# Side-chain replacements in an antibody Fv modelled against a DUF493 protein

The target was a DUF493 domain-containing protein from Sulfurimonas sp., or possibly one domain of it.

Target sequence: MDAQVKSEEKYAKLSIAYEGKKESELVCSTVDKIIAKYDIQPLTYTCNISDTKNVMVIEYQDDADRVVGDIFEEIIKTLDIPICD

Starting Fv, numbered sequentially along each chain: VH: DVQLQESGPSLVKPSQTLSLTCSVTGDPSYVKILSWIRKFPGNRLEYMGFVNIDDYSEYNPSLKSRISITRDTSKNQYYLDLNSVTTEDTATYYCANMNLTYWGQGTLVTVSA VL: DIVLTQSPATLSVTPGNSVSLSCRASQSVYSFLHWYQQKSHESPRLLIKYASKLESGIPSRFSGSGSGTDFTLSINSVETEDFGMYFCQQDSRLLLTFGGGTKLEIK

Computed backbone of the complex, before any changes:
């Protein structure tokens, strides 16, 4: 399981690469629970790379960069994903 | 401060492809994800889909077999193509940002023989 | 798909009176329910975001309430410029959906 963050002015995206049924269930439930705690709503969707490999994408277009950073950090920590530079 | 404007034909024949352009002027940072929405006669609104900054698109499942949403970053333009139209596709078409706070003026497209 | 049901379809009111518009969701949308106004020949205009937060530049006579499945838009002391269509919209999950609208008209 791996993650990447992309940020620009008024925009941020978290991409979570995962594989298999167990990771899919963990990623979906974790993201849904965390997103629901905040008063800003992303676009969330899944790109199927293969039958077993997926990337979930969470995109915000919002002026509240601090809140979005907190949301992504909580997701990453809850999923125990090591962060690449 | 950003402005969105739809353009394209106002009349399309059944079975043809409906093609529209959304032009973005002003500060493009307000539009990183571009959505298309349509309003049918009778005031029903339908979300059609979006395209993001990586050229990835997602579509309303009811349209997925015949819709394409794309962009050209060099022109700050976004495109809607809807194939094999019928009279039921007659609607006012809007482009909007992700949060649906900035909308184009809308363009009426009539599908008629 | 999350179905949003607005009622009434048409609401006739004398200016100066107050009204309430209903939006009901087929499943919980939490607070991710927004209200738009659309006048003839105009684009939709955001009034209330996240069920109860007034958008900047919108008159304070507009207010929103509710969470989960039942939501209300209230207009205190309706003015003549308030007549038009009102839509609720949810973004709790893709596919984004809209209510069928309520037409506010002069009595």
């Amino acid at each position: 399981m791996d993650a990447q963050v992309k940020s620009e002015e008024k925009y941020a995206k978290l991409s979570i690469a995962y594989e298999g049924k167990k990771e899919s269930e963990l990623v979906c439930s974790t993201v849904d629970k965390i997103i629901a705690k905040y008063d800003i709503q992303p676009l969330t969707y899944t790109c199927n790379i293969s039958d077993t490999k997926n990337v979930m994408v969470i995109e915000y277009q919002d002026d509240a960069d601090r809140v979005v950073g907190d949301i992504f950090e909580e997701i990453i920590k809850t999923l125990d994903i090591p962060i690449c530079d | 401060d950003v402005q969105l404007q739809e353009s394209g034909p106002s009349l399309v024949k059944p079975s043809q492809t409906l093609s529209l352009t959304c032009s973005v002027t002003g500060d493009p940072s307000y539009v990183k994800i571009l959505s298309w929405i349509r309003k049918f006669p009778g005031n029903r609104l339908e979300y059609m889909g979006f395209v993001n900054i990586d050229d990835y698109s997602e579509y309303n499942p009811s349209l997925k077999s015949r819709i394409s949403i794309t962009r050209d970053t060099s022109k700050n333009q976004y495109y809607l193509d809807l194939n094999s139209v019928t009279t039921e596709d007659t609607a006012t078409y809007y482009c909007a940002n992700m949060n649906l706070t900035y909308w184009g003026q809308g363009t009426l497209v009539t599908v008629s023989a | 798909d999350i179905v949003l049901t607005q009622s009434p379809a048409t609401l006739s009111v004398t200016p100066g009176n107050s009204v309430s518009l209903s939006c009901r969701a087929s499943q919980s949308v939490y607070s991710f329910l927004h209200w738009y106004q659309q006048k003839s020949h105009e684009s939709p205009r955001l009034l209330i975001k996240y069920a109860s937060k007034l958008e900047s530049g919108i008159p304070s006579r507009f207010s929103g309430s509710g969470s989960g499945t039942d939501f209300t838009l209230s207009i205190n002391s309706v003015e003549t410029e308030d007549f038009g269509m009102y839509f609720c919209q949810q973004d709790s999950r893709l596919l984004l959906t809209f209510g069928g609208g309520t037409k506010l008209e002069i009595k």

All structures and outcomes were computed, so each verdict reflects a prediction rather than a laboratory measurement.

## Trial 1

Heavy-chain p.Asn52His + p.Asn99Gly made the modelled interaction much weaker than that of the template, the best design so far, which was kept. Heavy-chain Asn52 had hydrogen-bonded to target Tyr45 and Glu59, and heavy-chain Asn99 to the backbone of target Gln61. The variant could not be placed reliably on the target. The larger histidine may have fitted poorly, and glycine has no side chain to bond with, but these effects were not separated.

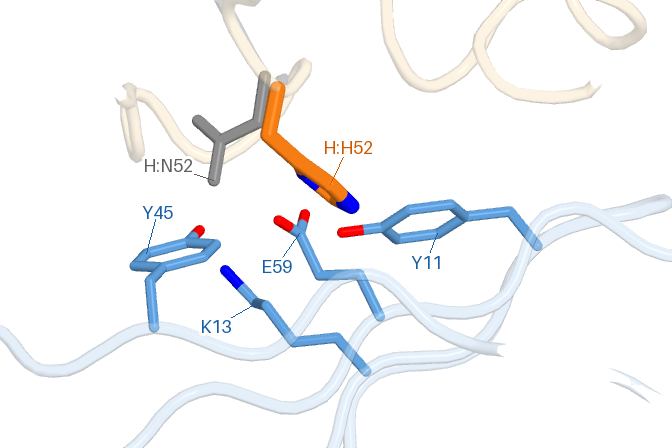
Heavy-chain p.Asn52His, overlaid on the earlier pose near target Tyr45 and Glu59, with the old side chain gray, the new one orange and target residues blue. Throughout, dashed lines are the polar contacts of just the one model drawn; the discussion ignores those that don't recur across predictions.

## Trial 2

With heavy-chain p.Lys32Arg + p.Tyr56Ile and light-chain p.Phe32Ser, computed binding went down, and the replacements were dropped. In the template, heavy-chain Lys32 formed a salt bridge with target Glu8, heavy-chain Tyr56 lay against target Tyr45 and Cys47, and light-chain Phe32 against target Ala36 and Gln41. The new pose was uncertain. Since arginine preserves the positive charge, removal of the aromatic rings seemed the likelier cause.

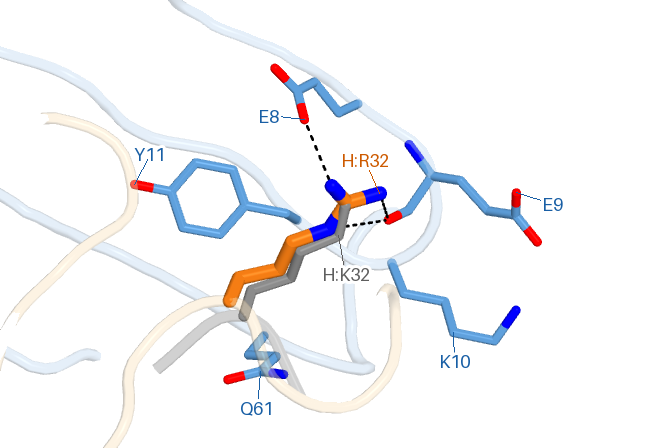
Heavy-chain p.Lys32Arg beside target Glu8, Tyr11 and Gln61.

## Trial 3

The variant with heavy-chain p.Tyr30Gln + p.Tyr56Ile and light-chain p.Lys53His ranked far lower and was discarded. Heavy-chain Tyr30 had rested against target Lys10, while light-chain Lys53 had paired with target Asp39, a salt bridge that a mostly neutral histidine would struggle to maintain. No dependable pose emerged. Heavy-chain Tyr56 had again been removed in a weaker variant, though never on its own.

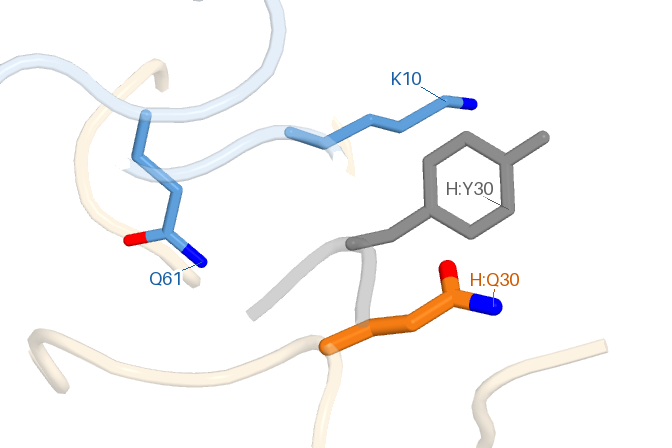
Heavy-chain p.Tyr30Gln with target Lys10 and Gln61.

## Trial 4

For heavy-chain p.Ile33Val and light-chain p.Tyr50Ser + p.Ser92Glu, the predicted effect was strongly negative, leaving the template unchanged. Heavy-chain Ile33 had nestled among target Tyr11, Leu43 and Glu59. Light-chain Tyr50 had covered target Asp39 and Ile40 and bonded to the former's backbone, and the backbone of light-chain Ser92 had bonded to target Gln41. Valine and serine may have left gaps in both chains' packing, but the variant's placement was too uncertain to tell.

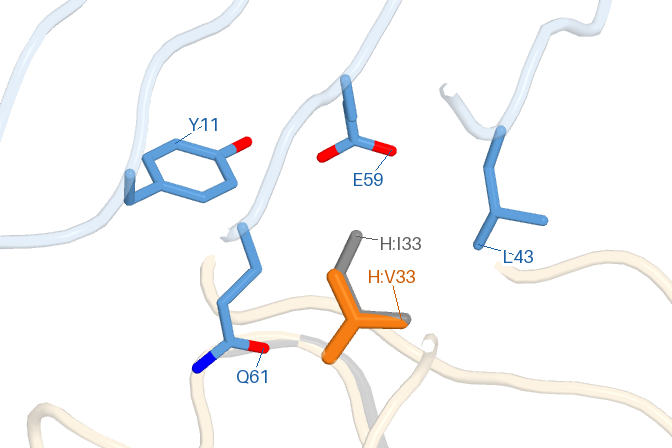
Heavy-chain p.Ile33Val, overlaid on the earlier pose among target Tyr11, Leu43 and Glu59.

## Trial 5

Heavy-chain p.Val31Ile + p.Phe50Ile + p.Glu58Gln gave a design expected to be a weaker binder, and it was set aside. In the template's heavy chain, Val31 only grazed target Gln61, whereas Phe50 lay against target Leu43 and Tyr45, and Glu58 also met that tyrosine. No trustworthy pose was obtained. One plausible reading was that branched isoleucine covered this hydrophobic strand surface less well than a flat ring.

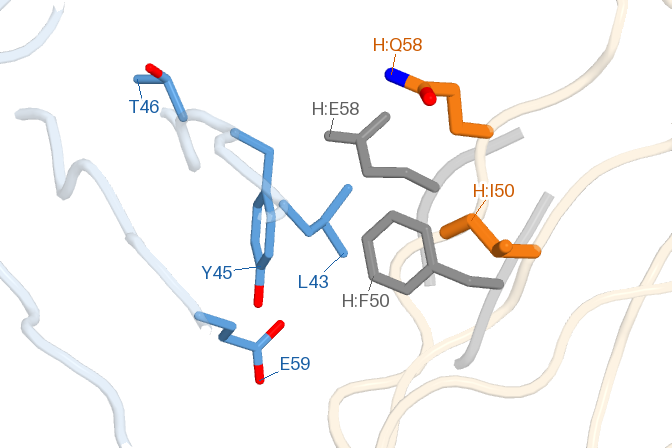
Heavy-chain p.Phe50Ile + p.Glu58Gln near target Leu43 and Tyr45.

## Trial 6

After heavy-chain p.Ile53Leu and light-chain p.Ala51Ser + p.Asp91Arg, computed binding went up, and this variant became the template. Light-chain Arg91 kept the aspartate's backbone hydrogen bond to target Gln41 and added side-chain bonding to it. Heavy-chain Leu53 stayed against target Tyr11, exchanging contact with target Lys6 for Glu8, while light-chain position 51 had no consistent contact before or after.

Elsewhere, light-chain His34 gained a hydrogen bond to target Gln41, and heavy-chain Asn97 to target Asp62. Arginine, a long hydrogen-bond donor, plausibly suited this polar loop, although its contribution was not isolated.

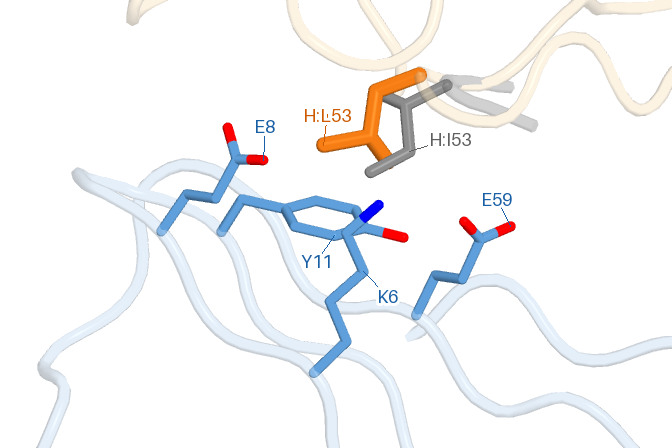
Heavy-chain p.Ile53Leu beside target Lys6, Glu8 and Tyr11.

## Trial 7

Heavy-chain p.Asp55Gly + p.Glu58Ala strengthened the modelled interaction, and both were carried forward. Neither position contacted the target consistently in the template or the variant, so local contacts did not explain the gain. Further away, the backbone of heavy-chain Ser29 bonded to target Gln61 and light-chain Arg91 bonded to the backbone of target Gln41 and Pro42, while heavy-chain Asn97 lost its bond to target Asp62. Shedding negative charge near an acidic target, or loosening the loop with glycine, might have helped.

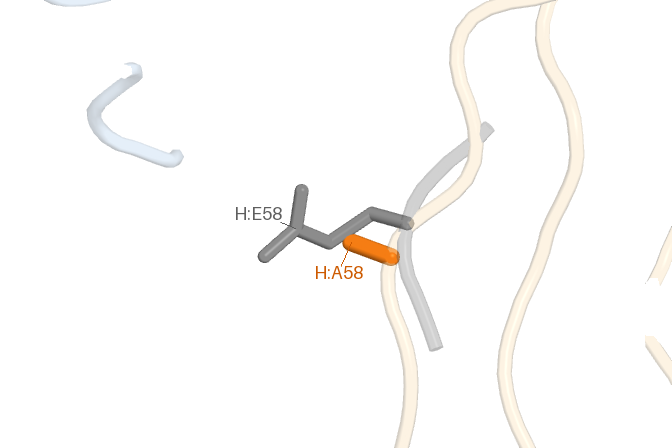
Heavy-chain p.Glu58Ala, with no target residue near enough to be drawn.

## Trial 8

Combining heavy-chain p.Tyr56Arg with light-chain p.Phe32Arg had a large negative predicted effect, and the template was retained. Heavy-chain Arg56 merely brushed target Tyr45 and Cys47, against which the tyrosine had lain. Light-chain Arg32 kept contact with target Gln41 but lost the phenylalanine's contacts with Ile35 and Ala36 on the target helix. Light-chain Lys53 also lost its packing against target Asp39. Flexible, charged side chains appeared to be poor substitutes for rings on these largely nonpolar patches.

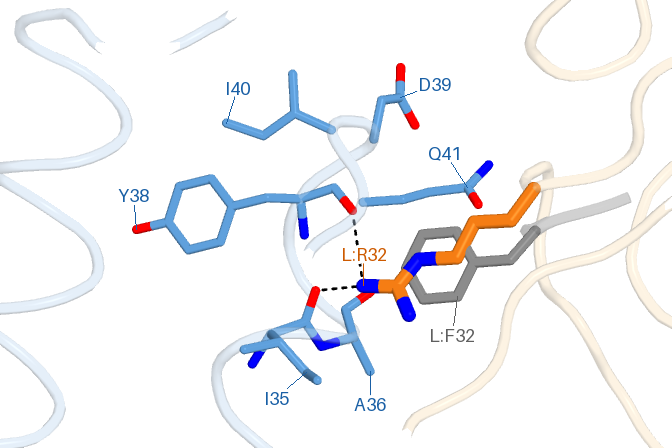
Light-chain p.Phe32Arg near target Ile35, Ala36 and Gln41.

## Trial 9

Heavy-chain p.Met98Arg with light-chain p.Arg91Asp + p.Arg93Gly ranked far below the template and was not adopted. Heavy-chain Met98 had fitted against target Leu43, Tyr60 and Gln61. Light-chain Arg91 had bonded to target Gln41 and Pro42, and light-chain Arg93 had formed a salt bridge with target Asp32. The variant's pose was unreliable, but placing a charge beside leucine and removing the arginines' polar contacts could each have been costly.

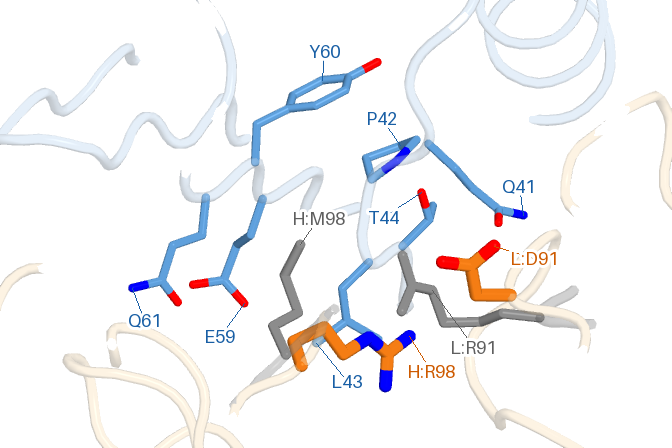
Heavy-chain p.Met98Arg and light-chain p.Arg91Asp, overlaid on the earlier pose near target Gln41, Pro42 and Leu43.

## Trial 10

With light-chain p.Ser92Asp + p.Leu94Ser, the modelled interaction became much stronger, establishing a new template. Light-chain Leu94 had only skimmed target Thr44, whereas Ser94 formed a backbone-to-backbone hydrogen bond with it, as did the neighbouring light-chain Arg93. Light-chain position 92 had no persistent contact in either design.

The gain came although heavy-chain Met98 lost contact with target Tyr60 and Gln61, and light-chain Phe32 with target Ile35. A smaller residue at light-chain position 94 may have let the loop approach the target strand, though the aspartate could also have reshaped the loop.

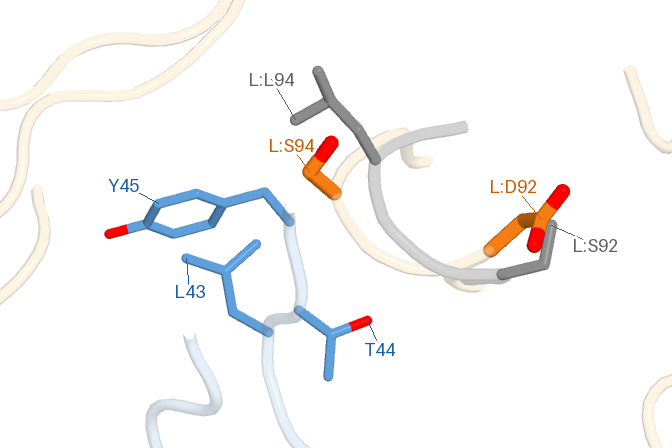
Light-chain p.Leu94Ser + p.Ser92Asp alongside target Leu43, Thr44 and Tyr45.

## Trial 11

Computed binding fell sharply with heavy-chain p.Leu53Ile + p.Met98Arg and light-chain p.Arg91Asp, so none was kept. Heavy-chain Ile53 remained against target Tyr11 and added Glu8. Heavy-chain Arg98 still met target Leu43, but traded methionine's packing against target Pro42 for a bond to its backbone. Light-chain Asp91 touched target Gln41 without the arginine's backbone bond or its contact with target Leu43.

The backbone pairing of light-chain Arg93 with target Thr44 also disappeared. The replacements shared with trial 9 were the likeliest causes, but remained confounded with each other.

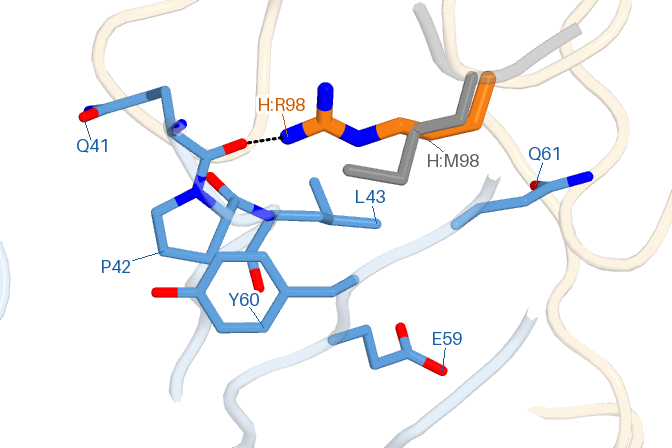
Heavy-chain p.Met98Arg beside target Pro42, Leu43 and Gln61.

## Trial 12

Heavy-chain p.Lys32Arg + p.Leu53Ile left computed binding essentially unchanged, and the template stood. Like the lysine, heavy-chain Arg32 formed a salt bridge with target Glu8 and contacted target Tyr11 and Gln61; it also bonded to the backbone of target Glu9. Heavy-chain Ile53 kept target Tyr11 and gained Glu8. These conservative replacements seemed tolerated, which pointed to their companions as the causes of the declines in trials 2 and 11.

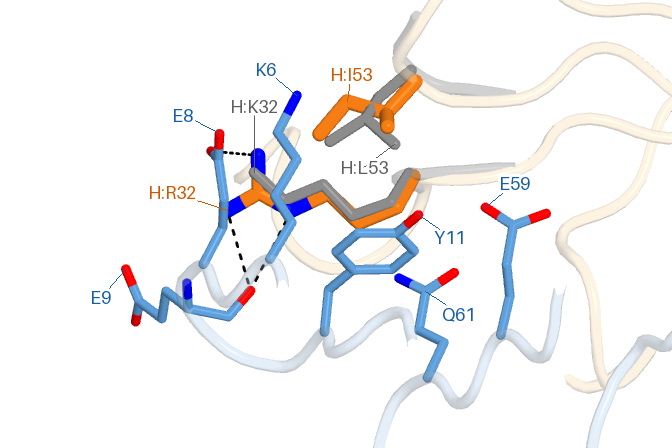
Heavy-chain p.Lys32Arg + p.Leu53Ile near target Glu8, Glu9 and Tyr11.

## Trial 13

The predicted effect of heavy-chain p.Tyr30Arg + p.Leu53Trp was neutral, and the pair was not carried forward. Heavy-chain Arg30 gave up the tyrosine's contact with target Lys10 and backbone bond to target Gln61, but formed a salt bridge with target Asp62. Heavy-chain Trp53 lost the leucine's hold on target Tyr11, while light-chain Phe32 regained target Ile35 and Ala36. Gains may have offset losses, and neither replaced side chain appeared indispensable.

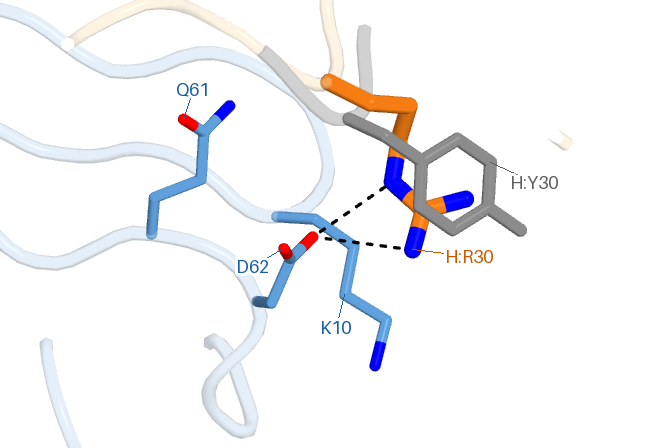
Heavy-chain p.Tyr30Arg with target Lys10, Gln61 and Asp62.

## Trial 14

Heavy-chain p.Ser29Ile + p.Ile33Leu + p.Asp54Gly produced a variant expected to bind far more weakly, and the template stayed. In the heavy chain, Ser29 had contacted target Glu9 and Gln61, Ile33 had sat among target Tyr11, Leu43 and Glu59, and Asp54 had formed salt bridges with target Lys6 and Lys13. The variant's position could not be established. Glycine necessarily removed that charge pairing, and leucine, like valine earlier, may have been the wrong shape for heavy-chain position 33.

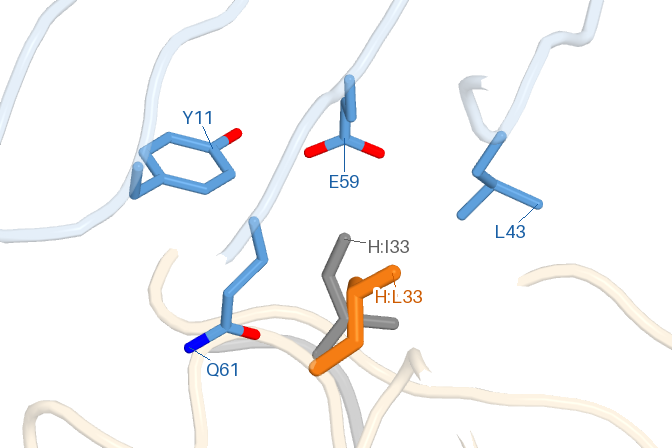
Heavy-chain p.Ile33Leu, overlaid on the earlier pose among target Tyr11, Leu43 and Glu59.

## Trial 15

The design carrying heavy-chain p.Lys32Ser + p.Leu53Pro + p.Asn97Leu ranked lower and did not replace the template. Heavy-chain Ser32 still contacted target Tyr11 and Gln61 but lost the salt bridge to target Glu8. Heavy-chain Pro53 kept target Tyr11, and heavy-chain Leu97 lost the asparagine's marginal contact with target Asp62.

The backbones of heavy-chain Ser29 and Tyr30 also stopped bonding to target Gln61, although heavy-chain Ile33 and Asn99 gained contacts with it. As arginine had been tolerated at heavy-chain position 32, the missing positive charge was a plausible cause, though proline might also have strained its loop.

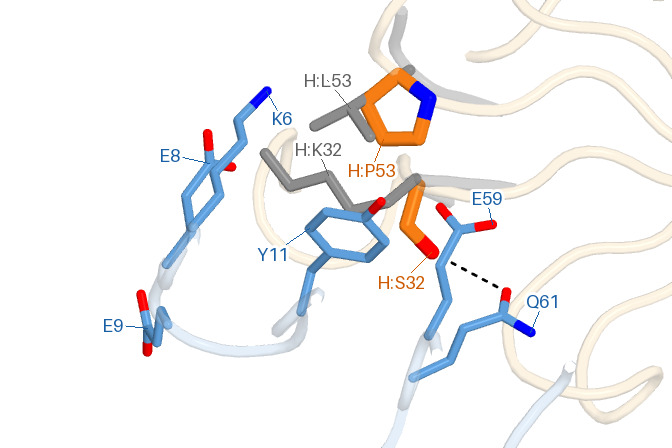
Heavy-chain p.Lys32Ser + p.Leu53Pro near target Glu8, Tyr11 and Gln61.

## The resulting design and what the predictions favored

The best design came from trial 10, ranked far above the start and had a confidently modelled interface. It carried heavy-chain p.Ile53Leu + p.Asp55Gly + p.Glu58Ala and light-chain p.Ala51Ser + p.Asp91Arg + p.Ser92Asp + p.Leu94Ser.

Final sequence: VH: DVQLQESGPSLVKPSQTLSLTCSVTGDPSYVKILSWIRKFPGNRLEYMGFVNLDGYSAYNPSLKSRISITRDTSKNQYYLDLNSVTTEDTATYYCANMNLTYWGQGTLVTVSA VL: DIVLTQSPATLSVTPGNSVSLSCRASQSVYSFLHWYQQKSHESPRLLIKYSSKLESGIPSRFSGSGSGTDFTLSINSVETEDFGMYFCQQRDRSLLTFGGGTKLEIK

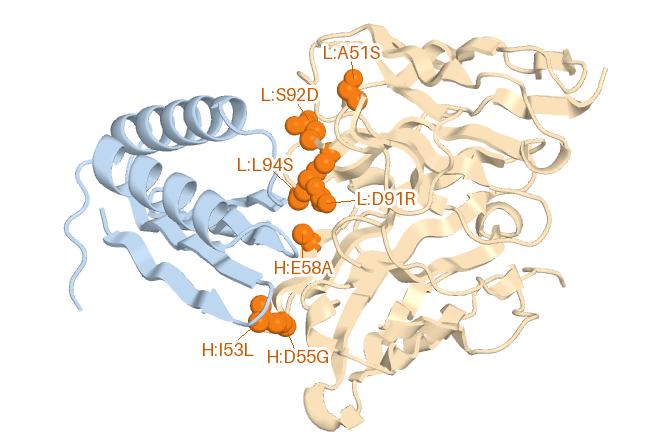
The final complex, with the target pale blue, the binder pale orange and side chains differing from the start as orange spheres.

Because replacements were always combined, preferences at single positions remained inferences. In the heavy chain, the predictions favored hydrophobic cover for target Tyr11, Leu43 and Tyr45, supplied by Ile33, Met98 and the rings of Phe50 and Tyr56. Around this lay polar partners: lysine or arginine at position 32 for target Glu8, Asp54 for target Lys6 and Lys13, Asn52 for target Tyr45 and Glu59, and Asn99 for the backbone of target Gln61. Heavy-chain positions 30 and 53 appeared more permissive.

In the light chain, they favored aromatic residues at positions 32 and 50 against the target loop from Asp39 to Gln41, Arg91 beside target Gln41, and Arg93 opposite target Asp32. The largest predicted gain came with light-chain Asp92 and a small Ser94, when that loop paired backbone to backbone with target Thr44. The changes to avoid were those seen in lower-ranking variants: stripping out the central aromatic rings, reshaping heavy-chain Ile33, breaking the heavy-chain salt bridges, and combining arginine at heavy-chain position 98 with aspartate at light-chain position 91.